# Notebook: fitting a nanobody to an EthD domain-containing protein

The target was an EthD domain-containing protein from Rhodococcus jostii, and the binder was a nanobody. The site posed a mixed problem. Target residues L71 and I93 offered a greasy patch, and A81 and P84 a second nonpolar surface. Around them sat polar side chains such as Q80 and T72, and a loop from A87 to E90 with exposed backbone and one acidic side chain. A binder had to bury grease in some places and satisfy polar groups in others.

Every structure and every binding result below was computed; none was measured in a laboratory. Residues are numbered sequentially along each chain.

Target sequence: MYTLMVLYGQPTNPHAFRTYYQDTHLPLARKLPGVRAIRYTVDVAAAEGAAPYGAIFEADFDSAEAMSAALTSPEGAAAQADVPNFATGEVWILHFEPTAT

Starting nanobody: DVQLVESGGGLVQAGGSLRVSCAASGRTFTVNAMGWFRQAPGKEREFVAAINLLVDSTYYADSVKGRFTISRDSAKNTVYLQMNSLKPEDTAVYYCAAAYGLREDKVGLADEYDYWGQGTQVTVSS

Co-folded model of the target and the binder:
């Protein structure tokens, strides 16, 4: 199993971000080929103070190769090109092989 | 709101080497691919090389494969093109390009890139 994670910095307009993300962006992200599971939240809490992120997205794939194929697909390119339409903070795109315990 | 600035061009003899650089600034965290195109006088702009910044996959035009290498330095938001075994036919203005996202099957198409630099001249003398 291989996981793609996207961290979105706090948006300048949280309501506009949540509306666009849920109504427009997430449908594009669901079209990624080879996705086994998707998890997301637009409500992030920190142990102290304000959370540095306004949203978190995760997608699971069978392998790093499956994730790479998804990101370079037409659907992957479209999802990436949509990010500037709603993300006003920084965006971190991370990927890793989770360790199960 | 991404700016690209190329540097490192110049005059070099055939068989020589040169490295050109592209520094990206602005909202660079939305850029997931970068590449190089070139244009010789009287010719169409042609693809040279690209790198997918998320997974570090690289792509080359057949005419440069084995001679040119694209690489990155994420600490400086800089992409490099190392050009070895240069030929007079490599003489061109080299343009840096960047894309939000890039389909693997369209990496060679200029229309798929969202941002462009001003270019740097590479001249290969015989």
């Amino acid at each position: 199993m291989y996981t793609l994670m996207v961290l979105y910095g706090q948006p300048t307009n949280p309501h506009a971000f949540r509306t666009y993300y849920q109504d427009t962006h997430l449908p594009l992200a669901r079209k990624l080929p080879g996705v086994r599971a998707i998890r997301y939240t637009v409500d992030v809490a920190a142990a102290e103070g304000a959370a540095p992120y306004g949203a978190i997205f995760e997608a699971d794939f069978d392998s790093a190769e499956a994730m790479s194929a998804a990101l370079t697909s037409p659907e992957g390119a479209a999802a990436q090109a949509d990010v500037p339409n709603f993300a006003t903070g920084e965006v971190w795109i991370l990927h890793f092989e989770p360790t199960a315990t | 709101d991404v700016q690209l600035v190329e540097s490192g061009g110049g005059l070099v003899q055939a068989g020589g080497s040169l490295r050109v650089s592209c520094a990206a600034s602005g909202r660079t965290f939305t850029v997931n691919a970068m590449g190089w195109f070139r244009q010789a006088p009287g010719k169409e702009r042609e693809f040279v090389a690209a790198i997918n910044l998320l997974v570090d996959s690289t792509y080359y035009a057949d005419s440069v494969k084995g001679r040119f290498t694209i690489s990155r330095d994420s600490a400086k938001n800089t992409v490099y093109l190392q050009m070895n075994s240069l030929k007079p036919e490599d003489t061109a203005v080299y343009y840096c390009a960047a894309a939000y996202g890039l389909r693997e099957d369209k990496v060679g198409l200029a229309d798929e890139y969202d941002y462009w630099g001003q270019g740097t001249q590479v001249t290969v003398s015989s």

In each round, replacements were made on the best design so far, called the parent.

## Round 1: T30G/Y100H

Carrying T30G/Y100H, the binder was predicted to attach to the target far less firmly than the parent, which was kept. In the parent, T30 in CDR1 rested against target P84, and Y100 in CDR3 covered A81 and P84. The model gave no trustworthy placement for G30 or H100. Glycine has no side chain to cover P84, which may have contributed, but the round could not separate the two replacements.

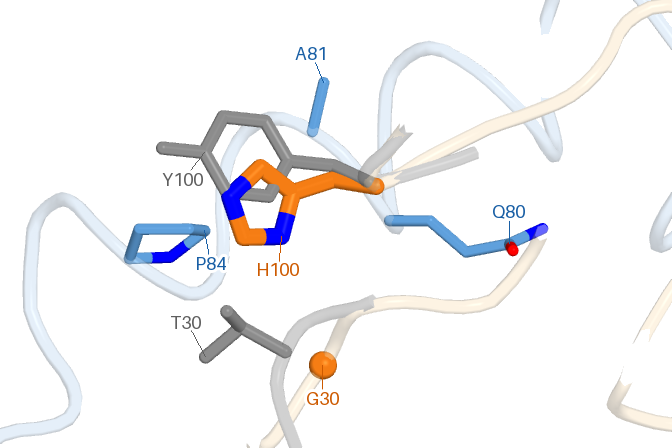
Close-up of T30G/Y100H laid onto the earlier design's pose, near target residues Q80, A81 and P84; old side chains are gray, new ones orange and the target's residues blue. These views use one predicted model apiece and draw its polar contacts as dashes; the discussion ignores those that don't recur across predictions.

## Round 2: L54D/Y100F

Carrying L54D/Y100F, the binder formed a modelled interaction with the target that was far weaker than the parent's, so the parent stayed. L54 in CDR2 had sat against target L71 and I93, while its backbone hydrogen-bonded to H95. Y100 again covered A81 and P84. Neither new residue could be placed reliably. A likely reason is that aspartate brought a negative charge to a greasy patch.

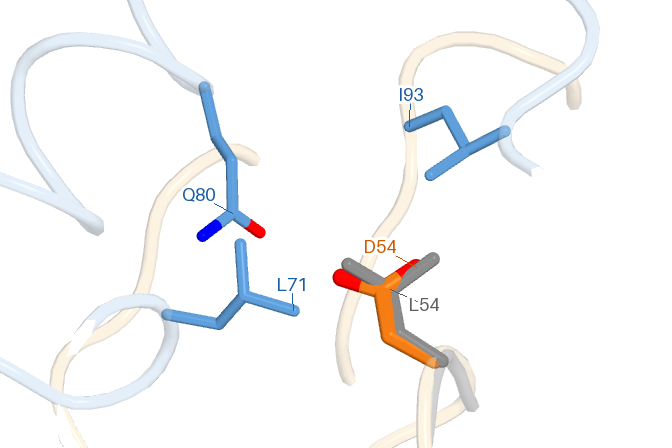
Close-up of L54D laid onto the earlier design's pose, with target residues L71, Q80 and I93.

## Round 3: G101S/E104H

With G101S/E104H in the binder, its affinity for the target was expected to fall a long way, and the parent was retained. Both positions are in CDR3. G101 had only grazed target A77 and Q80; S101 lay against both and hydrogen-bonded to the backbone of A77. E104 had paired backbone to backbone with T72; H104 kept that pairing and added a side-chain hydrogen bond to the T72 backbone. L54 and R103 also gained contacts. The contacts therefore do not explain the drop.

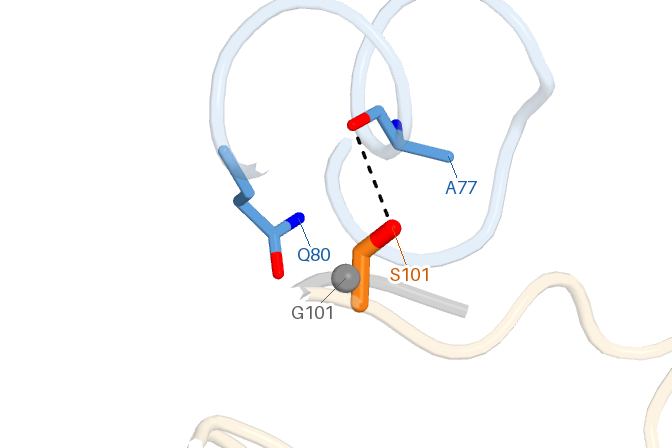
Close-up of G101S beside target residues A77 and Q80.

## Round 4: F29Y/E104D

Per the run, F29Y/E104D appeared to compromise predicted binding severely, and the parent went forward unchanged. F29 in CDR1 had lain along target G89, E90 and V91, and E104 had made its backbone pairing with T72. The model was unsure where Y29 and D104 belonged. Both replacements were chemically modest, and the contacts offer no clear reason for so large a loss.

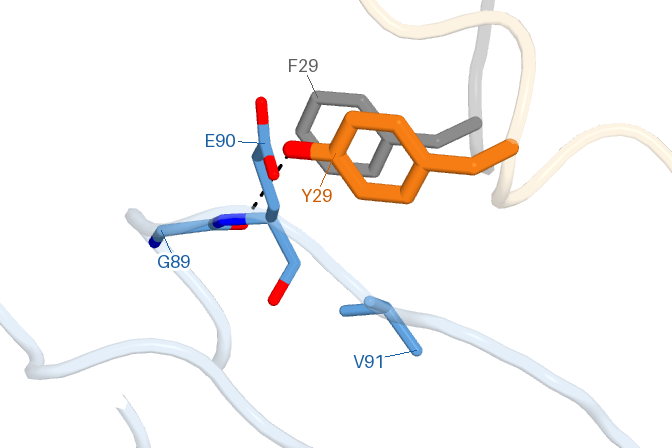
Close-up of F29Y near target residues G89, E90 and V91.

## Round 5: F29Y/N32L

Carrying F29Y/N32L, the binder was predicted to hold the target much less firmly, and the parent was kept. Y29 still touched target E90 and V91 but no longer G89. N32 in CDR1 had hydrogen-bonded to Q80; L32 touched Q80 and I93 without that bond. T30 lost P84, and Y100 lost A81, though L54 and R103 each gained a contact. Leucine cannot replace asparagine's hydrogen bond, which may account for part of the fall.

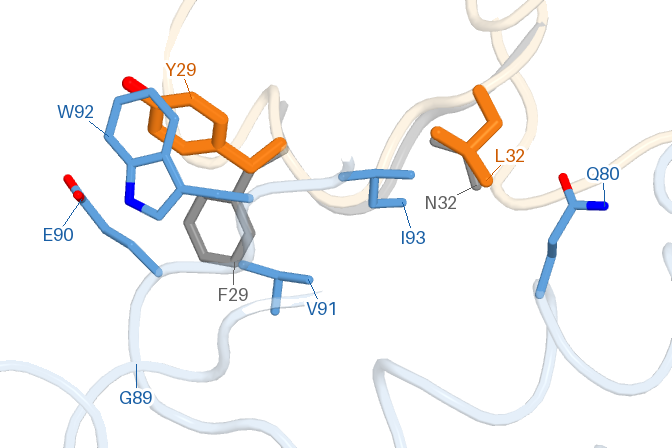
Close-up of F29Y/N32L with target residues Q80, G89, E90, V91, W92 and I93.

## Round 6: N52Y/L54Y

Carrying N52Y/L54Y, the binder formed a computed interaction far weaker than that of the parent, which remained in place. Both positions are in CDR2. N52 had only brushed target T72, while L54 filled the space beside L71 and I93. Neither tyrosine settled into a dependable position. At 54, tyrosine is bulkier and more polar than leucine, a plausible mismatch for that patch.

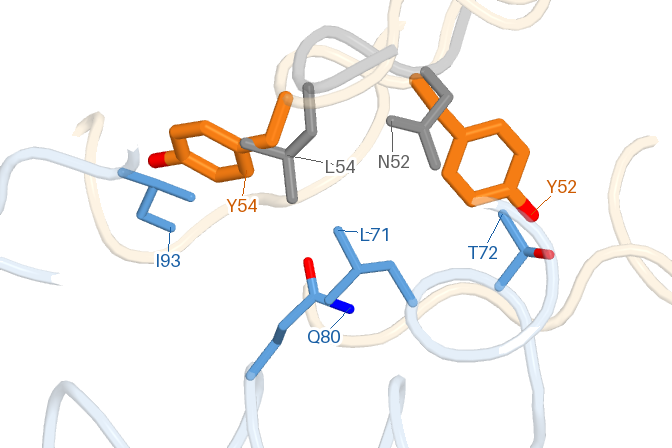
Close-up of N52Y/L54Y with target residues L71, T72, Q80 and I93.

## Round 7: F29E/T30Y

With F29E/T30Y in the binder, its affinity for the target was expected to rise, and this design became the new parent. E29 kept only V91 of the three target residues F29 had touched. Y30 reached V83 as well as P84, and its side chain hydrogen-bonded to the backbone of A87. The side chain of R27, also in CDR1, moved its hydrogen bonding from the A87 backbone to those of T88 and G89. Tyrosine's larger surface and hydroxyl may have outweighed what was lost at 29, though the pair was tested only together.

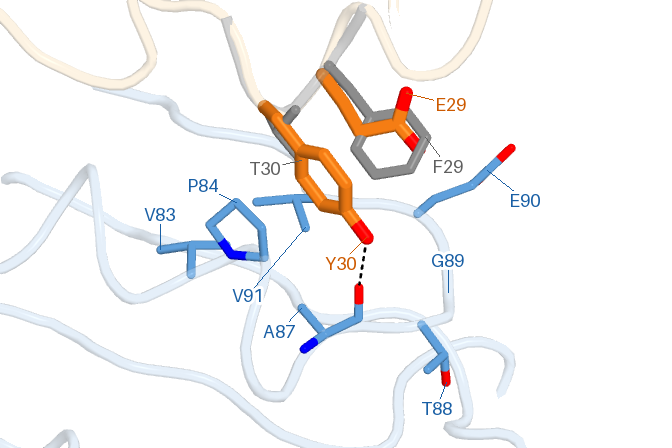
Close-up of F29E/T30Y with target residues V83, P84, A87, T88, G89, E90 and V91.

## Round 8: N32M/Y100P

Per the run, N32M/Y100P appeared to compromise predicted binding heavily, and the parent from round 7 was kept. N32 had been bonded to target Q80, and Y100 had covered A81 and P84. Confidence in the placement of M32 and P100 was lacking. Methionine, like leucine before it, cannot supply asparagine's hydrogen bond, a possible part of the cause.

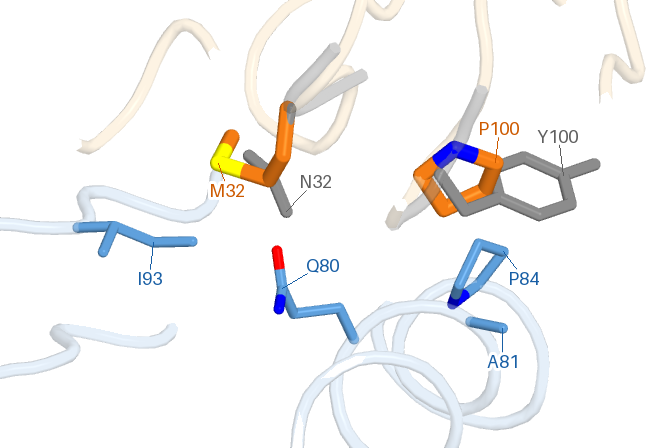
Close-up of N32M/Y100P near target residues Q80, A81, P84 and I93.

## Round 9: N52S/L54T

Carrying N52S/L54T, the binder was predicted to attach far less firmly, and the parent was unchanged. N52 had made only slight contact with target T72; L54 had carried the nonpolar contact with L71 and I93. The new side chains had no reliable modelled position. Threonine is smaller and more polar than leucine, so it probably suited the greasy patch less well.

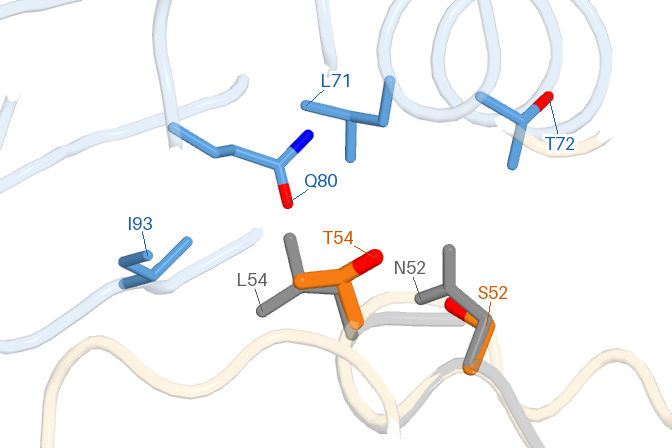
Close-up of N52S/L54T laid onto the earlier design's pose, with target residues L71, T72, Q80 and I93.

## Round 10: N52Y/G101A

Carrying N52Y/G101A, the binder formed a modelled interaction much weaker than the parent's, and the parent stood. N52 had grazed target T72, and G101 had grazed A77 and Q80. Neither Y52 nor A101 could be placed with confidence. With so little contact at either position beforehand, the contacts do not show why the loss was so large.

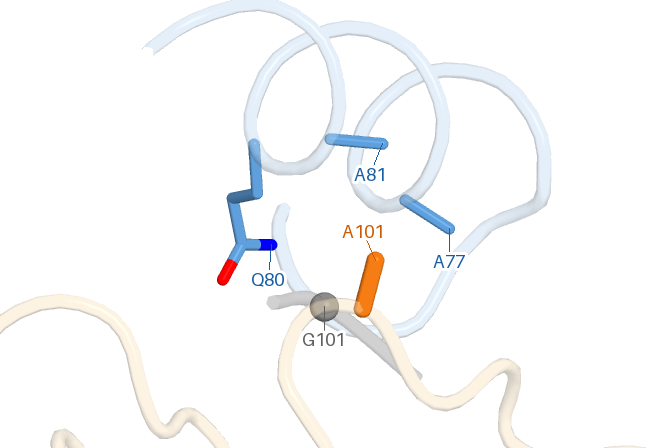
Close-up of G101A with target residues A77, Q80 and A81.

## Round 11: Y30P/G101R

With Y30P/G101R in the binder, its affinity for the target was expected to drop sharply, and the parent was retained. Y30 had touched target V83 and P84 and hydrogen-bonded to the A87 backbone; G101 had lain lightly near A77 and Q80. The model could not fix P30 or R101 in place. Proline has neither tyrosine's ring nor its hydroxyl, which may explain some of the loss.

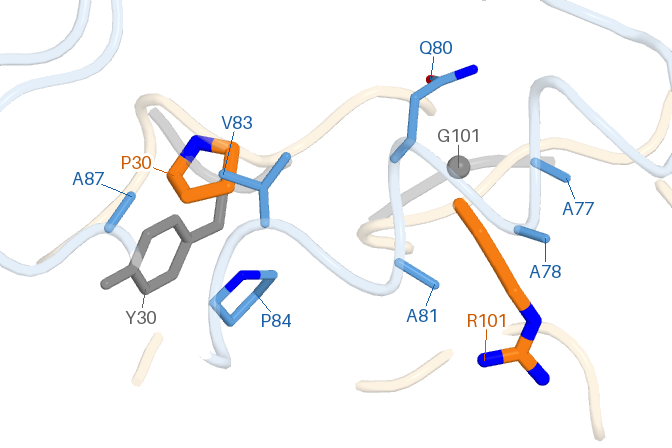
Close-up of Y30P/G101R laid onto the earlier design's pose, with target residues A77, A78, Q80, A81, V83, P84 and A87.

## Round 12: L54F/L102N

Per the run, L54F/L102N appeared to compromise predicted binding by a wide margin, and the parent was kept. L54 had sat against target L71 and I93, and L102 in CDR3 had skimmed L71, T72 and A77. No firm position emerged for F54 or N102. Phenylalanine is nonpolar like leucine but bulkier, so size may have mattered at 54, if that replacement was responsible.

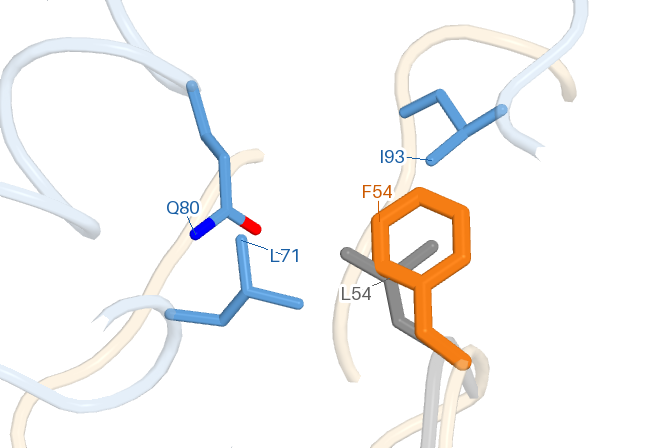
Close-up of L54F laid onto the earlier design's pose, with target residues L71, Q80 and I93.

## Round 13: Y30I/Y100V

Carrying Y30I/Y100V, the binder was predicted to grip the target far less firmly, and the parent remained. Y30 had covered target V83 and P84 and bonded to the A87 backbone, while Y100 had covered A81 and P84. The model left both new residues uncertain. Valine is smaller than tyrosine and has no ring, so it may have covered A81 and P84 poorly.

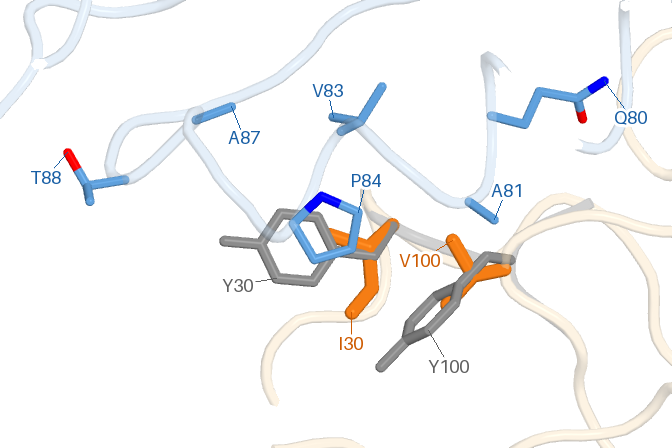
Close-up of Y30I/Y100V laid onto the earlier design's pose, with target residues Q80, A81, V83, P84, A87 and T88.

## Round 14: Y59R/R103K

Carrying Y59R/R103K, the binder formed a computed interaction far weaker than the parent's, and the parent was kept. Y59 in CDR2 had come only lightly near target T72; R103 in CDR3 had rested against P74. Neither replacement had a dependable placement. Lysine preserves arginine's positive charge, so a loss of charge at 103 cannot be the reason, and the contacts do not supply another.

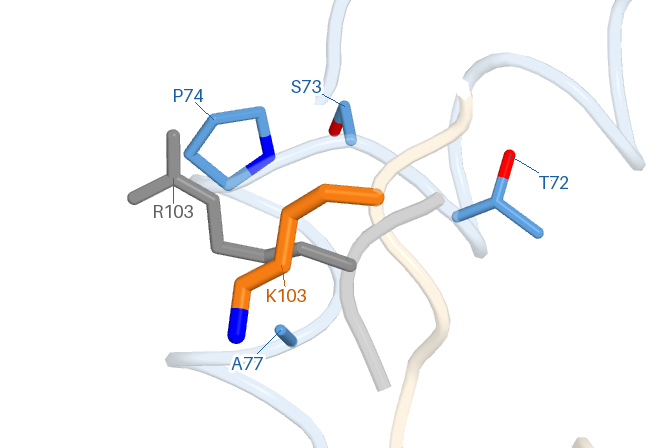
Close-up of R103K near target residues T72, S73, P74 and A77.

## Round 15: E29Q/S57K

With E29Q/S57K in the binder, its affinity for the target was expected to rise, and this design became the parent. E29 had touched target V91; Q29 kept that contact and added a side-chain hydrogen bond to the G89 backbone. S57 in CDR2 had no steady contact, and K57 only skimmed S68. Y30 gained contact with A87, while R27 lost its bond to G89. Removing a negative charge near the target's own E90 is a plausible reason, though K57 was not tested apart.

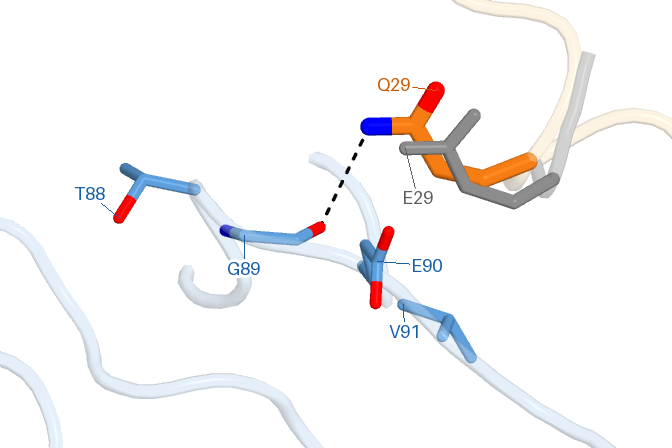
Close-up of E29Q with target residues T88, G89, E90 and V91.

## Round 16: Y30I/Y100H

Per the run, Y30I/Y100H appeared to boost predicted binding, and the design was carried forward as the parent. I30 kept target P84 but gave up V83, A87 and the hydrogen bond to the A87 backbone. H100 covered A81 and P84 just as Y100 had. R27 regained side-chain bonds to the backbones of A87 and G89, and Q29 exchanged its G89 bond for contact with E90. The gains at R27 may have offset the losses at 30, but the contacts do not settle it.

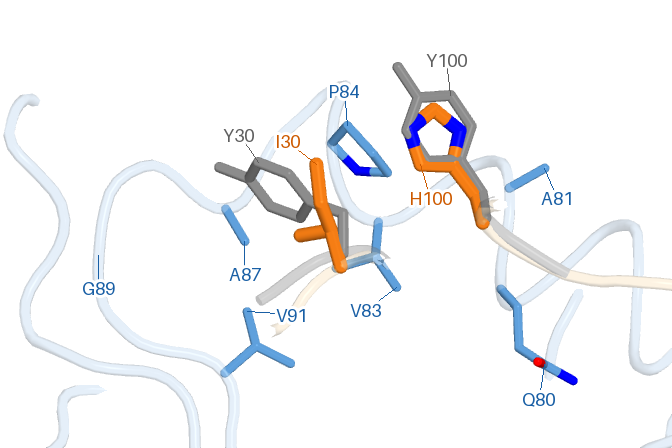
Close-up of Y30I/Y100H with target residues Q80, A81, V83, P84, A87, G89 and V91.

## Round 17: I30V/L54V

Carrying I30V/L54V, the binder was predicted to attach with about equal firmness, so the parent was kept. V30 still rested against target P84. V54 still met L71 and I93, and its backbone kept the hydrogen bond to H95. Valine is slightly smaller than either residue it replaced but equally nonpolar, which fits the unchanged result.

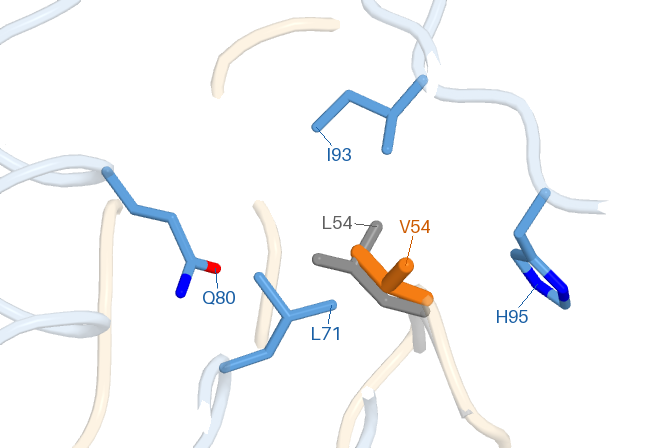
Close-up of L54V with target residues L71, Q80, I93 and H95.

## Round 18: N32G/V55T

Carrying N32G/V55T, the binder formed a modelled interaction far weaker than the parent's, and the parent stood. N32 had hydrogen-bonded to target Q80, and V55 in CDR2 had lain against S68. Neither G32 nor T55 was placed reliably. Glycine has no side chain with which to bond to Q80, a likely contributor, though V55T could also have done harm.

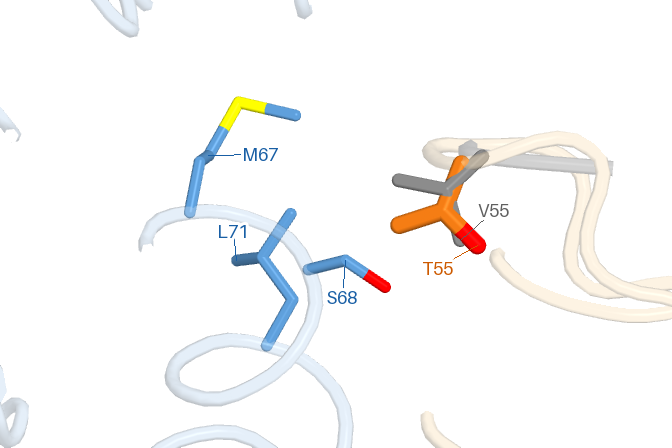
Close-up of V55T with target residues M67, S68 and L71.

## Round 19: N32Y/L54W

With N32Y/L54W in the binder, its affinity for the target was expected to fall steeply, and the parent was retained. Y32 touched target Q80 and V83 but lost the hydrogen bond to Q80. W54 kept L71, I93 and the backbone bond to H95, and added L4, V6 and Q80. Meanwhile, Q29 lost its contact and hydrogen bond with V91. The added bulk may have disturbed CDR1, and the wider contact brought no predicted benefit.

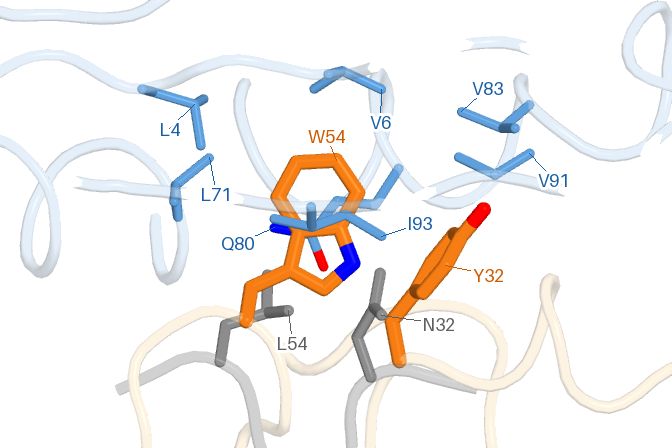
Close-up of N32Y/L54W with target residues L4, V6, L71, Q80, V83, V91 and I93.

## The design that stood at the end

The best design was the one from round 16. It differed from the start by F29Q, T30I, S57K and Y100H, and was predicted to bind far better than the starting nanobody, with a confidently modelled interface.

Final nanobody: DVQLVESGGGLVQAGGSLRVSCAASGRTQIVNAMGWFRQAPGKEREFVAAINLLVDKTYYADSVKGRFTISRDSAKNTVYLQMNSLKPEDTAVYYCAAAHGLREDKVGLADEYDYWGQGTQVTVSS

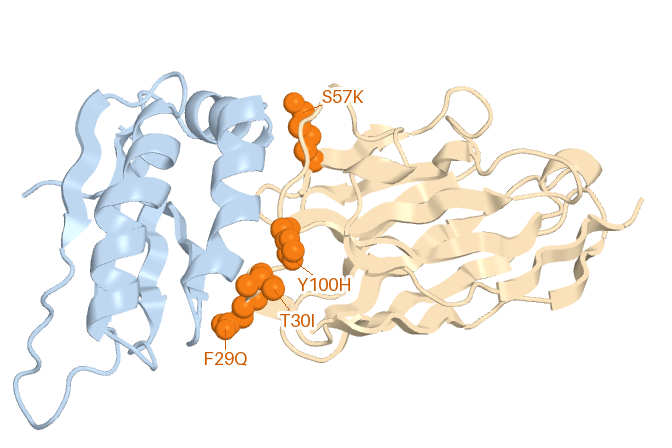
The whole final complex, with the target in pale blue, the binder in pale orange and the side chains that differ from the start as orange spheres.

## What this target wants from a binder

Most replacements were tested in pairs, so these lessons are what the predictions favor, not proven rules.

Position 54 faces target L71 and I93, and the predictions favor a compact nonpolar side chain there. Leucine and valine served about equally, while every pair containing a charged, polar or bulky aromatic replacement fell far behind.

Position 32 favors asparagine, which bonds to Q80. Leucine, methionine, glycine and tyrosine all appeared in losing pairs, and none was shown keeping that bond.

Position 30 favors a side chain that covers P84. Tyrosine, isoleucine and valine all appeared in designs that held up, while glycine and proline did not. At 100, histidine worked beside I30 but not beside G30, so its value seems to depend on its surroundings.

Near G89, E90 and V91, position 29 favored neutral, polar glutamine over glutamate, although S57K came with that change. R27 was never replaced, and its side-chain bonds to the loop backbone look worth keeping.

In CDR3, the predictions favor leaving G101, R103 and E104 alone, since no pair that altered them held up. The same caution applies to N52, V55, Y59 and L102. More contact was not a reliable guide: rounds 3 and 19 both added contacts and were still predicted to bind far worse.